The target is a HAD domain-containing protein from Cupriavidus, possibly a single domain of it: MKNCERIRIFLNIEGVLVPCGAGLPPIDAESDEGRRYWRWSPLLIDLVNRFDSAIVLRTSLLLMLPLDGFTSRMPIELARRVEGATEPIGKPRMSGLLRTATQYEVIARYVRAKRFKCWCVLDDREEGWSRDNAWRLIRTNPELGLSDDSPLSQLWKILEKLQSNVKS

The starting design is an 88-residue minibinder: SEAEKEFERMYENLKELMELARKAYAKAEAAGEKELAKKLAKLMFKTYGAYEAGDAERFFRLYRKLKDIAERVLKAPPEELHKLTPEV

Predicted complex (target, then binder):
């Protein structure tokens, strides 16, 4: 039985669940084309179910589709876990001209606003990560995504760590 | 500062552009204009990439190009969309 906060996974799509350059998801995730598109998603589905995790989308694909349109194209086992999304267009840092917020900065603002304590990030990029929070990032090789054993094993370990903190 | 205000204005203008471009993309996709939709998506990602990199000259060039084609797509009837070819 859970005693406290649900774990949040900030989830990029390209390079994580699908190959880079795969484009927009097909309308029907359960078609042959949809299954080819989402082919690494079953690996994540098992983990989010085991740890009863929520998903916050962090993907540039939301430039092309609004959140409802995007989630309607996801496998249902992941779509039902999506509780929100970060802004796909990073707001600039106030201290710098023409410098946009890094993906970490966007996530950190979301975490601060929601007051999340139990969160991790699944992404193929690592720009701007602070030393204090670098352990929360599970970085994939964008050509392999979650089919690579290392990030999947790291995700498992981080979810266990976060789950232990939730129970304590 | 005036520079911070200008950059915030640019951010809001970019958000408006992407909403406009998204509608143009949806219209092209619904009309079965796969090449036009693909070119719109490519231009949207390039424009955002220039913004993210802080490449102001490339950003404004791409911004104007994207705005122009998006407005033309939205204005044209669906049967005329095949005539629209964004310059690559």
């Amino acid at each position: 039985m859970k005693n406290c906060e649900r774990i949040r996974i900030f989830l990029n799509i390209e390079g994580v669940l699908v190959p880079c350059g795969a484009g927009l998801p097909p309308i029907d995730a359960e078609s042959d084309e949809g299954r080819r598109y989402w082919r690494w998603s079953p690996l994540l589905i098992d983990l989010v179910n085991r740890f009863d995790s929520a998903i916050v989308l962090r993907t540039s694909l939301l430039l092309m589709l609004p959140l409802d349109g995007f989630t309607s194209r996801m496998p249902i086992e992941l779509a039902r876990r999506v509780e929100g999304a970060t802004e796909p267009i990073g707001k600039p840092r106030m201290s710098g001209l023409l410098r946009t917020a890094t993906q970490y900065e966007v996530i950190a603002r979301y975490v601060r606003a929601k007051r999340f304590k139990c969160w991790c990030v699944l992404d193929d990029r690592e720009e701007g990560w602070s030393r204090d929070n670098a352990w929360r990032l599970i970085r994939t090789n964008p050509e392999l995504g979650l089919s690579d054993d290392s990030p999947l094993s790291q995700l498992w370990k981080i979810l266990e760590k976060l789950q232990s903190n939730v129970k304590s | 500062s005036e520079a911070e205000k200008e950059f915030e204005r640019m951010y809001e203008n970019l958000k408006e552009l992407m909403e406009l471009a998204r509608k143009a993309y949806a219209k092209a996709e619904a009309a079965g204009e796969k090449e036009l939709a693909k070119k719109l998506a490519k231009l949207m990602f390039k424009t955002y990439g220039a913004y993210e990199a802080g490449d102001a000259e490339r950003f404004f060039r791409l911004y104007r190009k994207l705005k122009d084609i998006a407005e033309r797509v939205l204005k044209a009837p669906p049967e005329e969309l095949h005539k629209l070819t964004p310059e690559v």

The site combines a hydrophobic helical stretch of the target, around Leu63 and Met64, with a loop running from Pro88 to Thr100. The binder lays its first two helices across both. Every structure and outcome here is computed by structure prediction, with nothing measured at the bench. Each variant is built on the best design so far, the incumbent, and compared with it.

We begin with A3I, in the binder's first helix, where Ala3 has no lasting contact with the target. The modelled interface is essentially unchanged. Isoleucine finds no partner either, so the substitution is dropped.

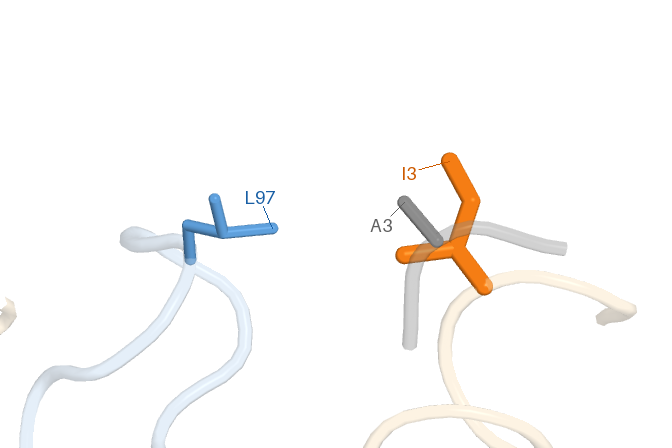
A3I near target Leu97, with the old side chain gray, the new one orange and target residues blue. These views use one predicted model apiece and draw its polar contacts as dashes; the text counts only contacts that most of the models share.

A41E replaces an alanine in the second helix that rests against target Met64. The predicted effect is positive. Glu41 touches target Leu24 and hydrogen bonds to its backbone, a bond that alanine's methyl group cannot make. That probably anchors this edge of the interface, although hydrogen bonds from binder Arg22 and Tyr51 are lost. A41E enters the incumbent.

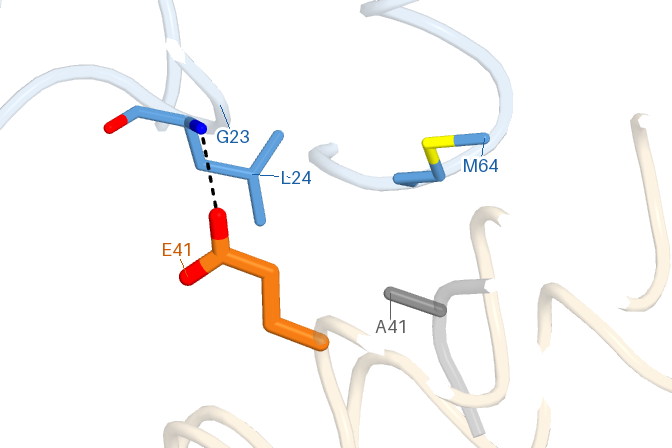
A41E with target Gly23, Leu24 and Met64.

Next we pair A3M with Y11M. Ala3 grazes target Leu98, while Tyr11 lies along Ile89, Gly90 and Lys91. This variant scores far below the incumbent. Met3 only brushes Gly96, and Met11 keeps just Lys91. Losing a broad ring against the loop is the likelier cause, though the substitutions are not separated.

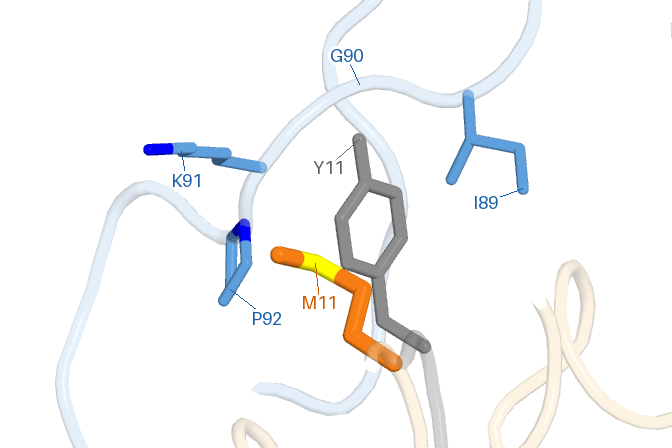
Y11M with target Ile89, Gly90, Lys91 and Pro92.

E41F and Y48L both alter the second helix. Glu41 holds the target's Leu24 backbone, and Tyr48 contacts Ser60, Leu63, Met64 and Ile89. The modelled interface deteriorates sharply, and the binder can no longer be placed reliably. There are no new contacts to interpret, but phenylalanine cannot make glutamate's hydrogen bond, and leucine lacks tyrosine's reach and polar tip.

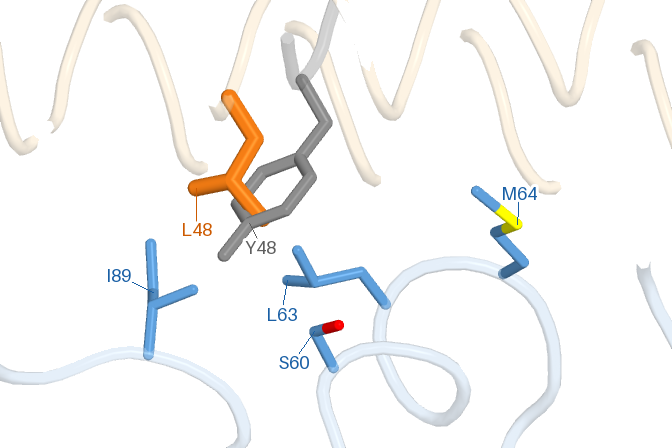
Y48L with target Ser60, Leu63, Met64 and Ile89.

Back in the first helix, E4S comes with L14I. Glu4 leans on target Met94, and Leu14 on Leu63. The result is expected to be a weaker binder. Ser4 trades Met94 for a hydrogen bond to the Gly96 backbone, and Ile14 only skims Ile89. Either loss of side-chain packing could outweigh the new bond.

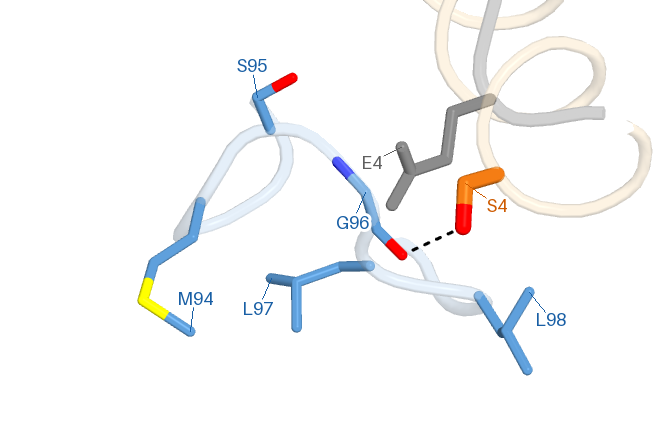
E4S with the target loop from Met94 to Leu98.

Y11H changes only the tyrosine lying along target Ile89, Gly90 and Lys91. Its predicted effect is negative. His11 still reaches Ile89 and Lys91, and exchanges Gly90 for Pro92. With methionine also appearing in a poorer variant, this loop seems to prefer tyrosine's larger aromatic face.

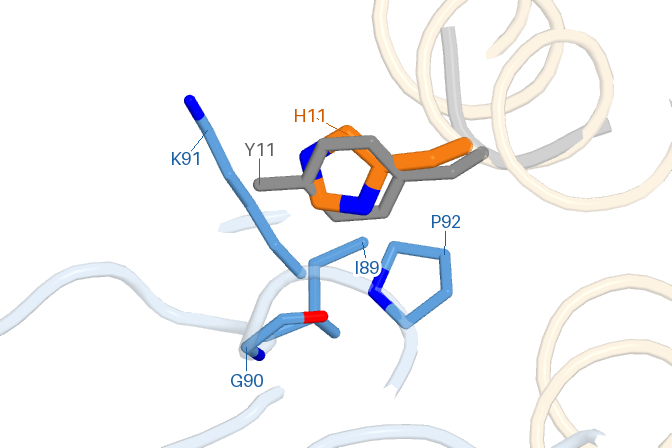
Y11H with target Ile89, Gly90, Lys91 and Pro92.

Now consider E8N with M18K. Glu8 makes glancing contact with target Pro92, and Met18 sits against Leu63. The modelled interface improves greatly. Asn8 remains marginal, but Lys18 spans Leu63 and Ile89, while binder Met44 and Phe45 also settle onto Leu63. Lysine's carbon chain can cover hydrophobic surface while leaving its charge in water, making it the more plausible contributor. Both substitutions are carried forward.

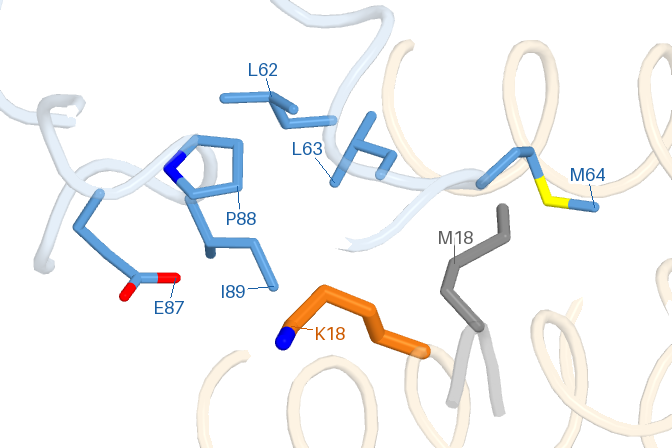
M18K with target Leu62 to Met64 and Glu87 to Ile89.

E29V and Y51A act at opposite ends of the site. Glu29 touches target Ile27 and forms a salt bridge with Arg73, while Tyr51 contacts Ile89 and Thr100 and hydrogen bonds to the Gly90 backbone. The predicted effect is strongly negative. Val29 loses hold of the target, Ala51 hardly reaches it, and binder Lys18 slips off its partners. Either missing polar anchor could be responsible.

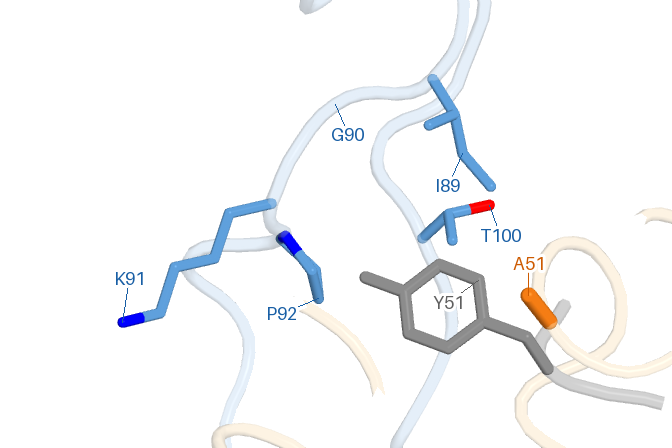
Y51A with target Ile89 to Pro92 and Thr100.

L14I returns alone, with Leu14 now resting on target Ile89. It scores level with the incumbent and is not kept. Isoleucine makes the same contact, so either hydrophobic shape appears to fit. This points toward E4S in the earlier pair, though the background has since changed.

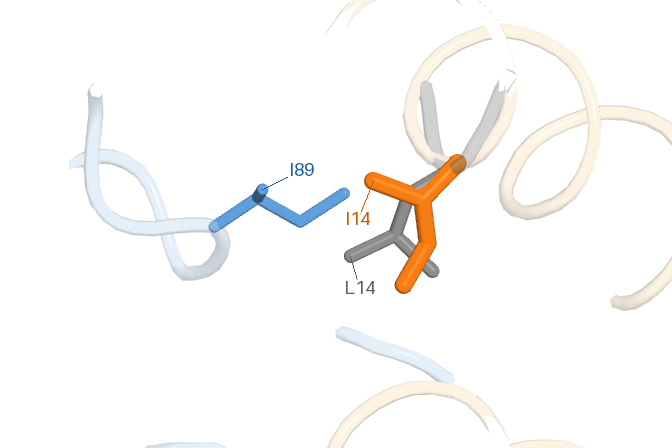
L14I with target Ile89.

E41A restores the original alanine, alongside E52Y. Glu41 is bonded to the target's Leu24 backbone, and Glu52 just brushes Thr100. We expect a much weaker binder from this pair. The prediction offers no trustworthy arrangement of the two chains. Removing the Glu41 bond probably costs something, but the bulky tyrosine may also interfere.

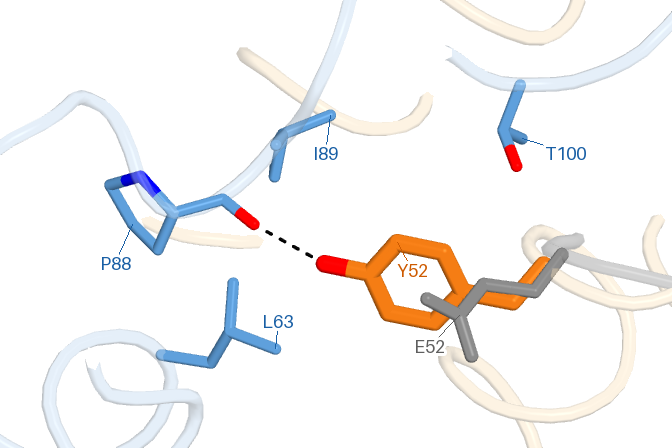
E52Y with target Leu63, Pro88, Ile89 and Thr100.

F7Q and Y51S replace two aromatic residues. Phe7 nestles among target Pro92, Leu98, Arg99 and Thr100, and Tyr51 bridges Ile89, Gly90 and Thr100. The modelled interface deteriorates markedly. Gln7 keeps Pro92 and bonds to the Met94 backbone, while Ser51 loses the Gly90 bond and only skims the loop. Smaller polar groups apparently cannot replace the rings' coverage, though their separate costs are unknown.

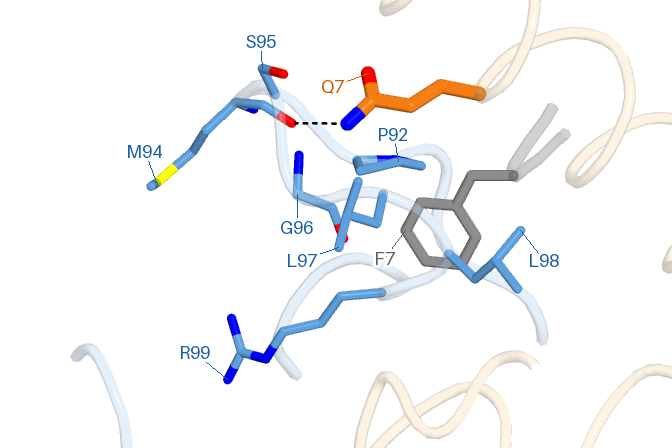
F7Q with target Pro92 and Met94 to Arg99.

N8E, another reversion, accompanies Y48H. Asn8 grazes target Pro92, and Tyr48 touches Leu63 and Ile89 while hydrogen bonding to the Pro88 backbone. This variant scores above the incumbent. Glu8 reaches Met94, and His48 keeps Leu63 and the Pro88 bond but releases Ile89. A compact ring that still hydrogen bonds may fit better here, although Glu8 could contribute too. Both substitutions stay.

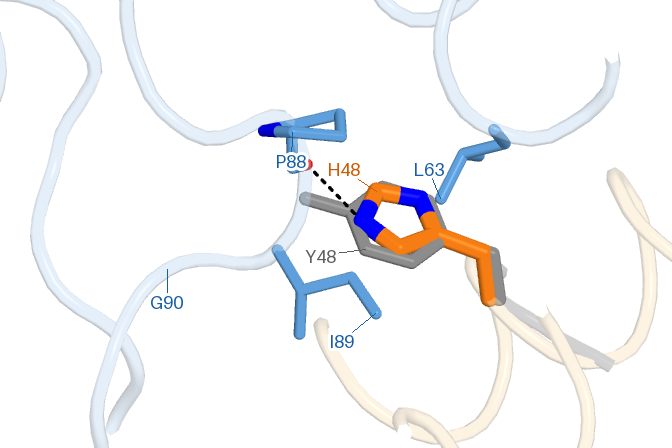
Y48H with target Leu63, Pro88, Ile89 and Gly90.

F7L shrinks the residue surrounded by target Pro92, Met94, Leu98, Arg99 and Thr100. The predicted effect is negligible. Leu7 retains Pro92, Leu98 and Arg99, suggesting that hydrophobic bulk can suffice without a ring. The incumbent keeps Phe7.

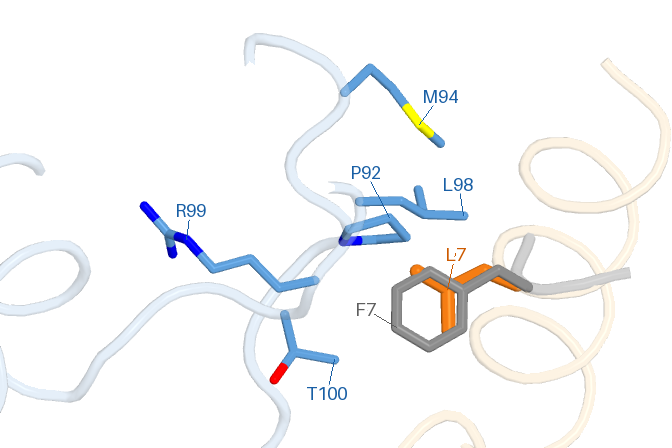
F7L with target Pro92, Met94, Leu98, Arg99 and Thr100.

Now F7L is combined with K18M. Phe7 occupies that same patch, and Lys18 spans target Leu63 and Ile89. The variant scores far below the incumbent. Leu7 holds only Pro92 and Leu98, and Met18 only Ile89. Since F7L alone is neutral, the loss traces to K18M, at least alongside Leu7. Methionine also touched Leu63 in earlier models, so lysine's advantage may lie in spanning both residues or in its charge.

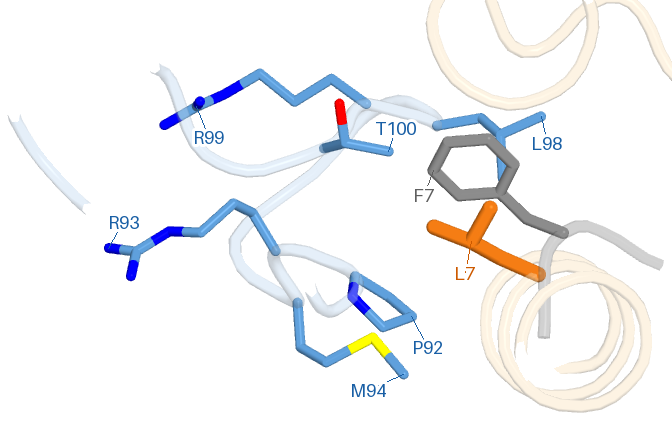
F7L with target Pro92 to Met94 and Leu98 to Thr100.

R22L and E29M remove two charges from the first helix. Arg22 hydrogen bonds to the target's Leu62 backbone and lies over Met64, Leu65 and Pro66, while Glu29 meets Ile27 and Arg73. The predicted effect is heavily negative. Leu22 preserves the packing but loses the bond, and Met29 disengages. Hydrophobic contact seems a poor replacement for these polar links, though we cannot divide the blame.

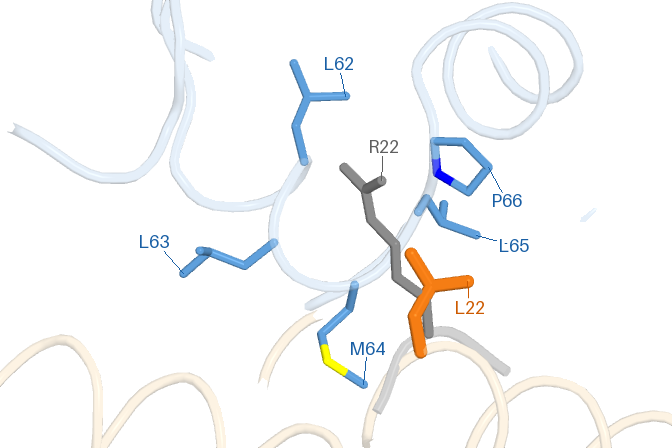
R22L with target Leu62 through Pro66.

K15I changes a lysine that only just reaches target Ile89. The modelled interface holds steady. Ile15 sits more fully against Ile89, and the contacts do not explain why that brings no gain. Lys15 stays.

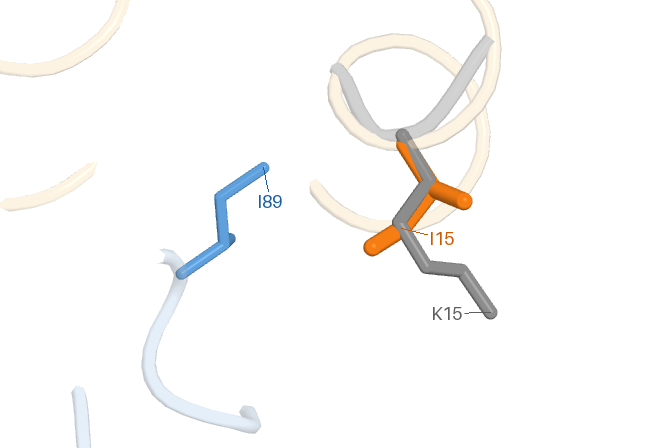
K15I with target Ile89.

The best design overall carries M18K, A41E and Y48H, with position 8 back at its original glutamate. Its interface is confidently modelled, and it is expected to be a much stronger binder than the starting design: SEAEKEFERMYENLKELKELARKAYAKAEAAGEKELAKKLEKLMFKTHGAYEAGDAERFFRLYRKLKDIAERVLKAPPEELHKLTPEV

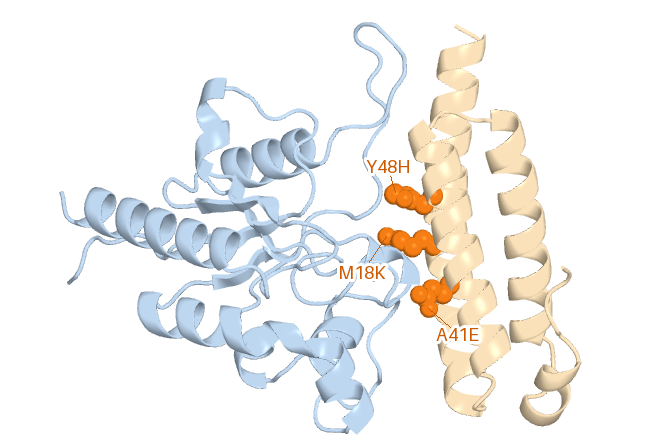
The final complex, with the target pale blue, the binder pale orange and side chains that differ from the start as orange spheres.

So what does this target want? The predictions favor a binder that covers Leu63, Met64 and Ile89 and secures that patch with polar links, mostly to the target's backbone. On the binder, that means lysine over methionine at 18, glutamate at 41 to hold Leu24, and a hydrogen-bonding ring at 48, histidine in the best design, to meet Pro88. Tyr25, Met44 and Phe45 supply hydrophobic cover, though none is varied here.

Along the target loop, the predictions favor tyrosine at binder position 11, phenylalanine or leucine at 7, and leucine or isoleucine at 14. They also support keeping binder Arg22, Glu29 and Tyr51 for their links to Leu62, Arg73 and Gly90, and Glu4 against Met94, although that evidence comes only from paired substitutions.

The changes to avoid are shrinking Tyr11 or Tyr51 and trading polar anchors for purely hydrophobic side chains. Adding isoleucine at the margins, at position 3 or 15, brings no predicted benefit.